# Side-chain substitutions in a minibinder against a ribose-phosphate pyrophosphokinase-like domain

The binder covers a surface where a helix bearing leucines and arginines lies beside largely hydrophobic strands and their adjoining loops. This surface belongs to the target, a ribose-phosphate pyrophosphokinase-like domain-containing protein from Nitrobacteraceae. All structures and binding outcomes described here are computed rather than measured.

Target sequence: MSTIALQTLPCGADAAKRLAARLGLACGEIAVHRFPDGELRVAVAPATDTAILYAPLDQPNDKLITLLFAAEALRRNGAKRLVLVAPYLCYMRQDAAFHAGEAISQRAMGNLLATTVDRVVTVNAHLHRTPDIRTVFPGIEA

Starting minibinder, 77 residues: ARRYLRIAAFVLLIEVEELLKKTSSKDRKENLERLEKIIEKIIELLDDDDDDIEKIIEMVDKARKAVEDVKDEMRRA

Structure prediction before any mutation:
Amino acid sequence: MSTIALQTLPCGADAAKRLAARLGLACGEIAVHRFPDGELRVAVAPATDTAILYAPLDQPNDKLITLLFAAEALRRNGAKRLVLVAPYLCYMRQDAAFHAGEAISQRAMGNLLATTVDRVVTVNAHLHRTPDIRTVFPGIEA
Amino acid sequence: ARRYLRIAAFVLLIEVEELLKKTSSKDRKENLERLEKIIEKIIELLDDDDDDIEKIIEMVDKARKAVEDVKDEMRRA
């Protein structure tokens, strides 16, 4: 019997609890502490076989590190499948190098997410050409 | 696959609910309420275990684009 629950970043807790209620799932909150030197400490709620990570990725940079650390903790504690639910994804408008030397941040971010989670669910319309995200859903490009 | 479409549909529904709280435009509210009903229909189709998944994918994609259009309109102000 496979267990499933949501785990949300603190910034998304209200929306995540409503999503979990509609899905009939429990929702835990990821604890994040920022030290004065800028480092983050991340602690997850108890792992389930599938963990749905809820994270709106506006102001994304600390949140991405939080997801990276949360994924490590969840997998080490038994999670077998990680699904990111991101109502907004970051860096989606940076889909080409418009000037010499610019990173194609959408591509770099897509690769990061593909190595961090198993699936991404998003509703952001600018997802065309996101490589290596394993999900083909309306509103997401794998 | 139906599981992830269902999650996407609920995410869209929650976003429509949030947009309805933020807008005072009568025309926009009517558009959002119509989108809300469409998304609820999509969820019904997914729960009914109907095998026409490709049509449901198209419906969700259209709803996603419509929600994003409303969000863009509200941001341009």

The binder's first helix supplies most of the starting interface. Its Y4 lies on the target's strands, while its I7, F10, V11 and I14 cover target L19 and L23, and its glutamates pair with target R18 and R22. The third helix reaches the loop around target V123. Each variant is made from the best design so far.

## L to F at position 5, F to M at 10, V to F at 11 and E to K at 15

The binder bearing these four substitutions is predicted to underperform the starting design. Originally, binder L5 touches target P138, F10 lies against target R22 and L23, and V11 sits among target L19, P87 and V123, the last two of which binder E15 grazes. The variant cannot be placed reliably. A phenyl ring may crowd the valine's site, but that change is not tested alone.

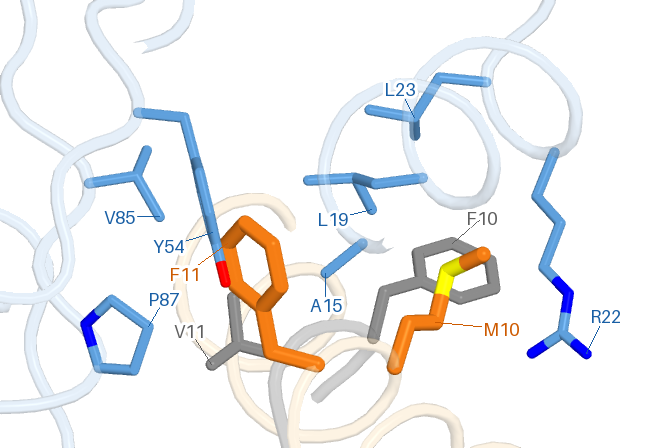
V to F at position 11 and F to M at 10 near target L19, R22, L23 and P87, with old side chains gray, new ones orange and target residues blue. Here and below, any dashes link polar atoms that lie close in one sampled model; the text follows the consensus of the predictions, so the two can differ.

## E to P at position 15

Set against the starting design, the variant with E to P at position 15 is predicted to bind more weakly. The glutamate only brushes target P87 and V123, yet its replacement leaves no dependable binding geometry. Proline lacks a backbone amide hydrogen and probably distorts the first helix.

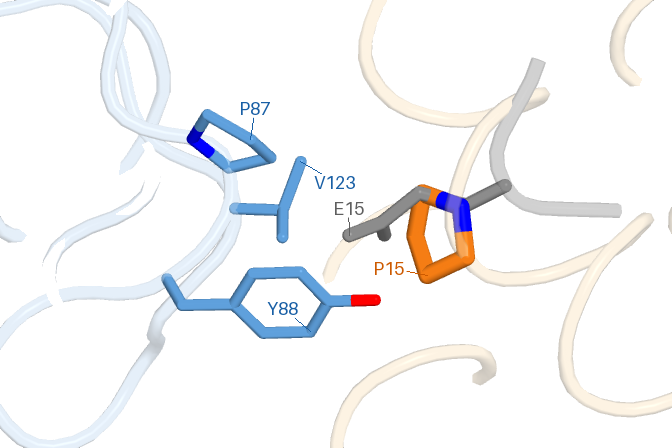
E to P at position 15, beside target P87, Y88 and V123.

## L to F at position 12, I to A at 14, E to D at 17 and E to T at 68

Predicted binding after these substitutions is worse than that of the starting design. Beforehand, binder L12 meets target V123, I14 meets target R18 and L19, E17 pairs with target R18 and R22, and E68 touches target A125. Shorter side chains may sacrifice packing and reach, although the variant's placement is too uncertain to tell.

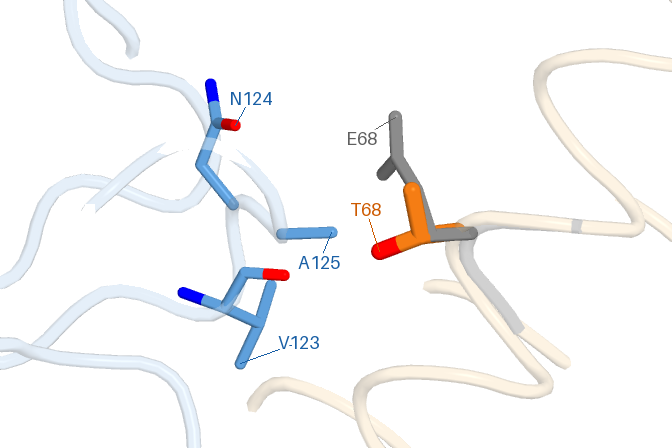
E to T at position 68 near target V123, N124 and A125, with the variant laid onto the earlier design's pose.

## L to D at position 12

Relative to the starting design, L to D at position 12 makes a poorer predicted binder. The leucine rests on target V123, whereas the aspartate variant has no well-defined placement. A carboxylate is costly to remove from water, and a valine presumably offers it little in return.

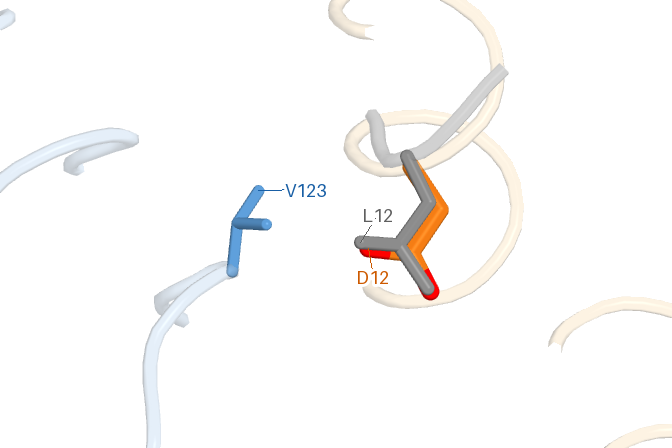
L to D at position 12, beside target V123.

## I to L at position 7

After I to L at position 7, the binder is expected to show a large gain in affinity over the starting design. The side chain moves from target L23 to V85 on a strand, and the whole binder shifts. Binder V11 trades target P87 and V123 for V85, binder E15 and E18 gain target P87 and A15 respectively, and binder E68 leaves target A125.

Leucine branches one carbon farther from the backbone than isoleucine, which may seat the helix better against the strands. This variant becomes the best design so far.

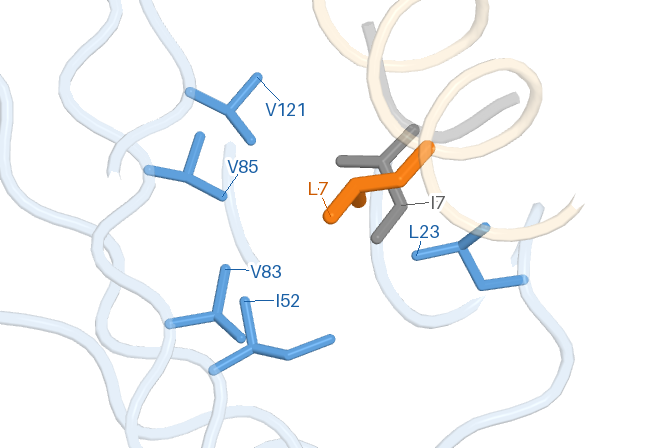
I to L at position 7, among target L23, I52, V83, V85 and V121.

## R to F at position 3, E to M at 15 and D to Q at 72

This triple mutant is expected to bind far less avidly than the best design so far. Binder F3 reaches target I4, M15 adds target V123 to the existing P87 contact, and K71 gains target Y88. However, binder Q72 loses the salt bridge that aspartate makes with target R93. That loss may outweigh the added packing, but the three effects cannot be separated.

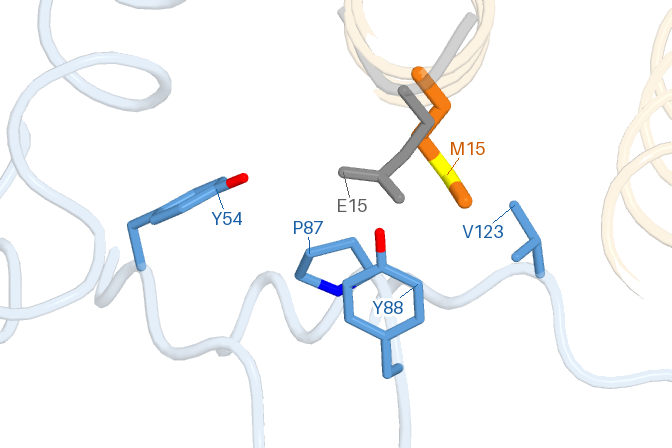
E to M at position 15, near target Y54, P87, Y88 and V123.

## L to E at position 7, E to Q at 17, D to N at 61 and E to Y at 68

The binder bearing these substitutions is predicted to underperform the best design so far by a wide margin. It places a charge where binder L7 meets target V85, and removes the charge that pairs binder E17 with target R18 and R22. Both are plausible costs, as is disturbing binder D61 and E68, which touch target P131 and N124 respectively. No trustworthy complex emerges to distinguish them.

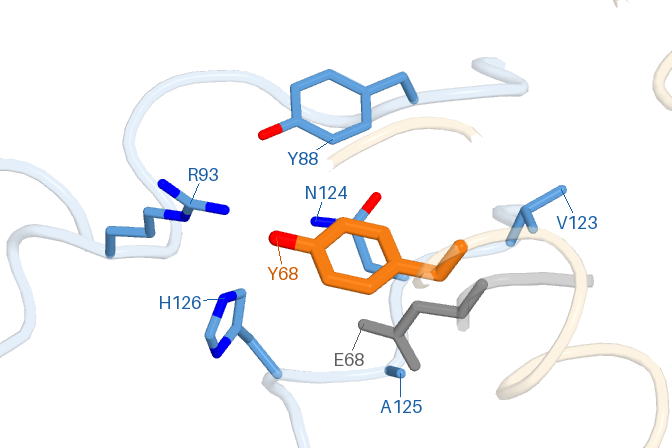
E to Y at position 68, near target Y88, R93 and V123 through H126.

## R to F at position 3, L to Q at 13 and E to D at 18

Compared with the best design so far, this variant is predicted to bind more tightly. Where binder R3 has no stable partner, F3 lies against target I4 and I52. Binder Q13 replaces leucine's packing against target R22 with a hydrogen bond, and binder D18 keeps the salt bridge to target R18 while releasing target A15. Binder L7 also gains target L19, and I14 gains target R22.

A ring on the hydrophobic strands and polar groups beside the arginines seem well matched, though the credit belongs to the set. All three substitutions are carried forward.

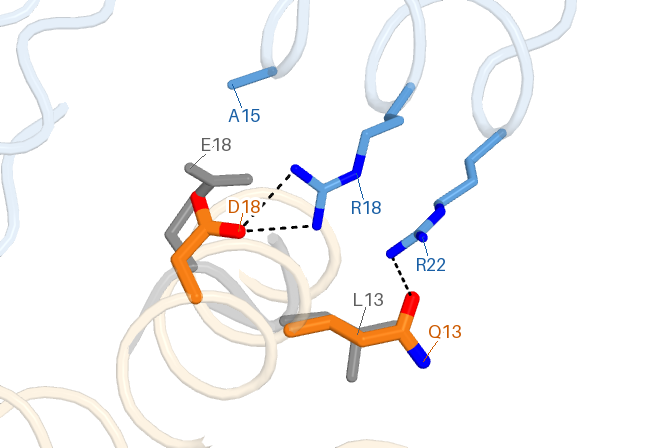
E to D at position 18 and L to Q at 13, beside target A15, R18 and R22.

## I to Q at position 14

Modelled binding after I to Q at position 14 is far worse than that of the best design so far. The isoleucine nestles among target A15, R18, L19 and R22. Glutamine forms hydrogen bonds to target R22 and the backbone of A15 and L19, but binder E17 loses its salt bridge to target R18, binder E15 leaves target P87, and binder L7 trades target L19 for I52. The new hydrogen bonds apparently do not repay the loss of a hydrophobic fit.

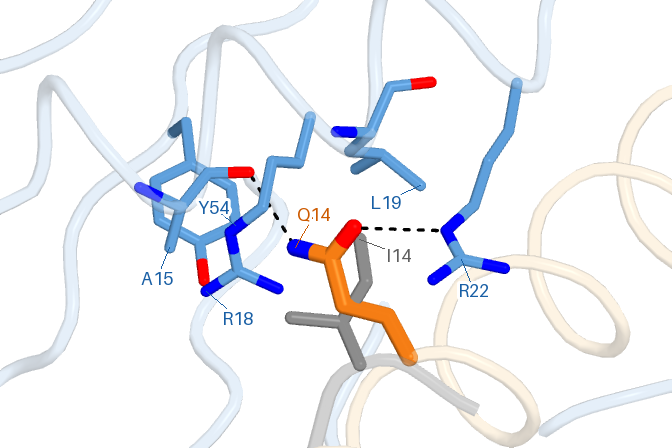
I to Q at position 14, among target A15, R18, L19, R22 and Y54.

## F to G at position 3, A to R at 8 and D to G at 18

Relative to the best design so far, these substitutions make a poorer predicted binder. Binder R8 reaches target V121, which alanine does not, and binder E68 gains target V123. The glycines, however, give up the packing against target I4 and I52 and the salt bridge to target R18. They may also loosen the first helix.

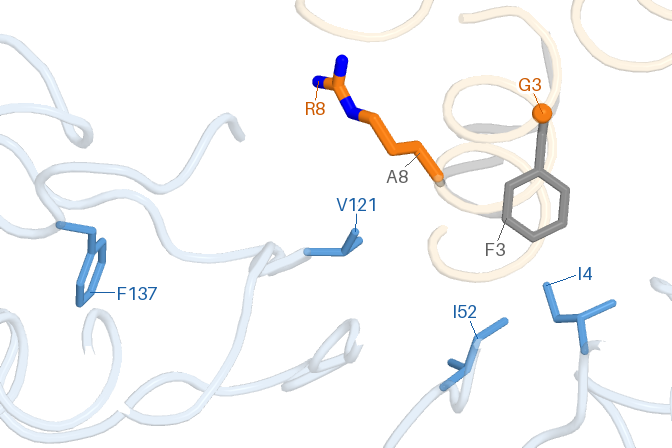
A to R at position 8 and F to G at 3, near target I4, I52, V121 and F137.

## F to W at position 10

After F to W at position 10, the binder is expected to lose affinity relative to the best design so far. Both rings lie against target R22 and L23, so the contacts do not explain the difference. The larger indole may simply be harder to accommodate.

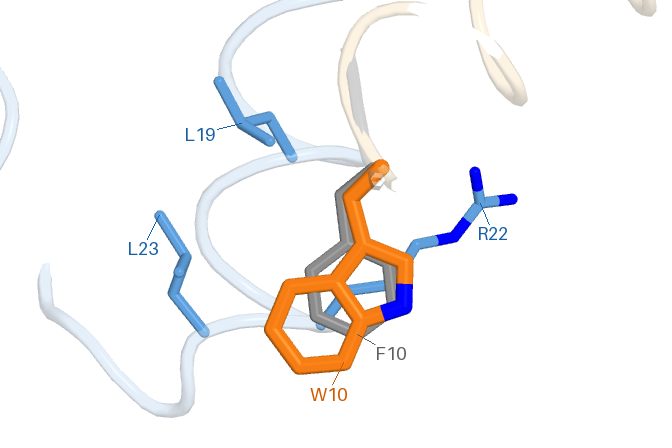
F to W at position 10, beside target L19, R22 and L23.

## V to T at position 11, I to V at 14 and K to A at 71

This mutant is predicted to bind much less avidly than the best design so far. Binder T11 keeps target V85 but loses L19, the shorter V14 loses target R22, and A71 lacks lysine's hydrogen bond to the backbone of target P87. Gains elsewhere, including a hydrogen bond from binder Y4 to target R81, do not compensate. Thinner hydrophobic cover of the target helix is one possible cause.

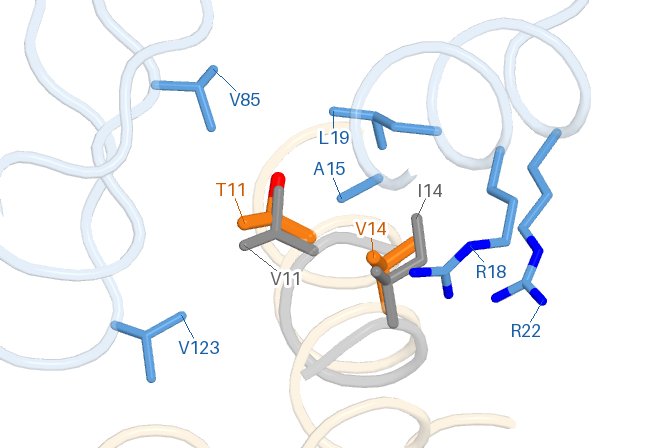
I to V at position 14 and V to T at 11, near target A15, R18, L19, R22 and V85.

## F to I at position 3, F to L at 10 and I to L at 14

The binder bearing these substitutions is computed to fall far short of the best design so far. Binder I3 loses target I4 and I52, L10 adds target L19, and L14 loses target A15. The binder shifts, moving its V11 from target V85 to V123 and breaking the hydrogen bond from its R64 to the backbone of target V123. All three positions remain hydrophobic, which suggests that shape matters too.

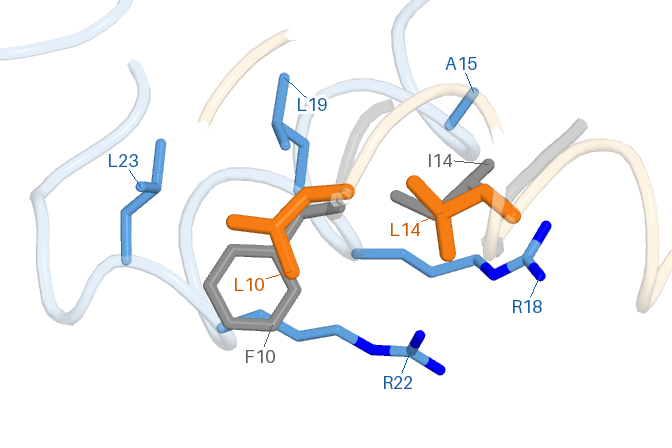
I to L at position 14 and F to L at 10, along target A15, R18, L19, R22 and L23.

## K to G at position 71

Against the best design so far, the variant with K to G at position 71 is predicted to bind far more weakly. The hydrogen bond to the backbone of target P87 disappears, although binder E68 gains one to the backbone of target H126 and binder D72 gains one to target N124. With bonds both lost and gained, the cost may lie in glycine's flexibility, which could destabilize the third helix.

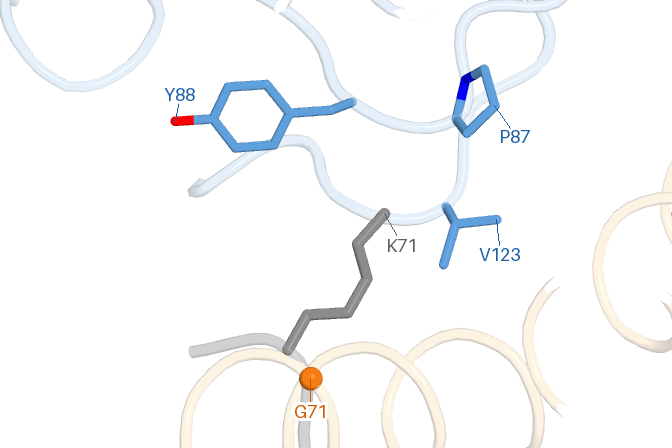
K to G at position 71, near target P87, Y88 and V123.

## Y to M at position 4, A to R at 8, F to G at 10 and K to A at 71

Predicted binding after these substitutions is better than that of the best design so far. Binder M4 keeps target V83 and R119 but releases V136, and R8 gains target V121. Binder G10 gives up the ring's contacts with target R22 and L23, while binder R6 now bonds to the backbone of R22 and rests on L23. Binder L7 moves from target L19 to I52, and target R22 loses its hydrogen bond with binder Q13 and its packing with binder I14.

Removing the ring may make room for binder R6, though no substitution is isolated. Binder A71 only grazes target N124, so the bond to target P87 appears dispensable here, perhaps because alanine supports a helix better than glycine does. All four substitutions are carried forward.

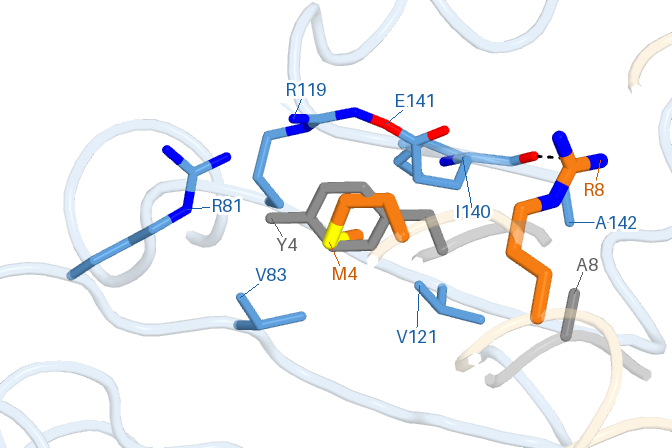
Y to M at position 4 and A to R at 8, near target R81, V83, R119 and V121.

## R to K at position 6, I to V at 14 and E to M at 15

Relative to the best design so far, these substitutions yield a poorer binder in the prediction. Binder K6 loses the backbone bond to target R22 and scarcely reaches L23. Binder V14 keeps isoleucine's partners and M15 adds target Y88, but binder M4 and R8 lose target V83 and V121 respectively, and binder D18 approaches the like-charged target D14. These scattered costs may outweigh the gains.

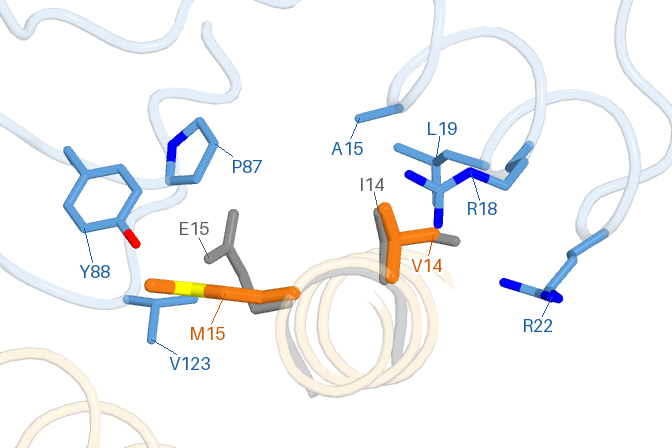
I to V at position 14 and E to M at 15, near target A15, R18, L19, Y88 and V123.

## R to L at position 75

After R to L at position 75, the binder is expected to show about the same affinity as the best design so far. The arginine touches target Y88 but lies near the positive target R93, whereas leucine makes no lasting contact. Lost packing and relieved repulsion may cancel. The substitution is not retained.

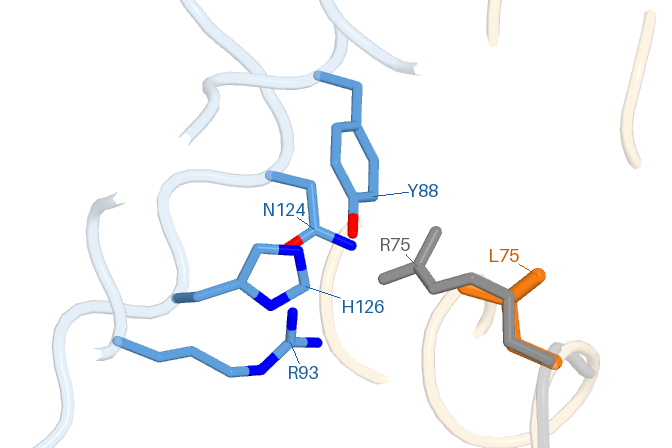
R to L at position 75, near target Y88, R93, N124 and H126.

## The final design and the target's preferences

The best design overall combines I to L at position 7, R to F at 3, L to Q at 13, E to D at 18, Y to M at 4, A to R at 8, F to G at 10 and K to A at 71. It is predicted to bind far better than the starting design, with a confidently modelled interface.

Final sequence: ARFMLRLRAGVLQIEVEDLLKKTSSKDRKENLERLEKIIEKIIELLDDDDDDIEKIIEMVDKARKAVEDVADEMRRA

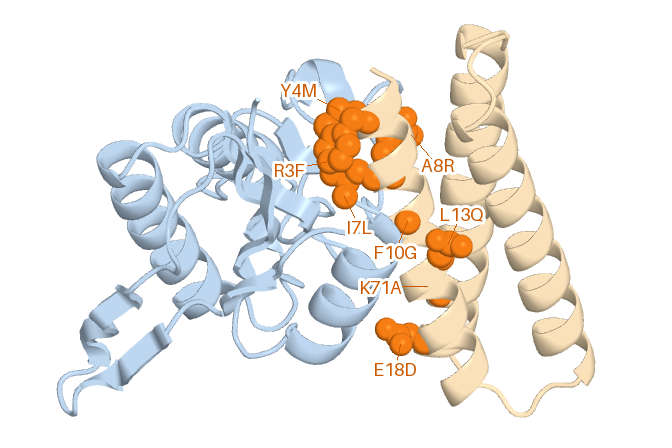
The final complex, with the target pale blue, the binder pale orange and side chains that differ from the start shown as orange spheres.

The predictions favor a precisely shaped hydrophobic face on the binder's first helix. Single substitutions support leucine at position 7 against target V85, a nonpolar residue at 12 against target V123, and isoleucine at 14 against target A15, R18 and L19. Combined variants suggest phenylalanine at 3 for target I4 and I52, and valine at 11 for target L19 and V85.

Around this face, the favored design places acids at 17 and 18 opposite the target helix's arginines, arginine at 6 beside the backbone of target R22, and methionine at 4 and arginine at 8 on the strands. Binder R64 and E68 hold the loop backbone at target V123, A125 and H126.

The predictions disfavor charged or polar residues in the hydrophobic face, proline at 15, tryptophan at 10 and glycine at 71, although glycine at 10 is accepted in combination. Overall, they favor close fit on stable helices over simply adding contacts.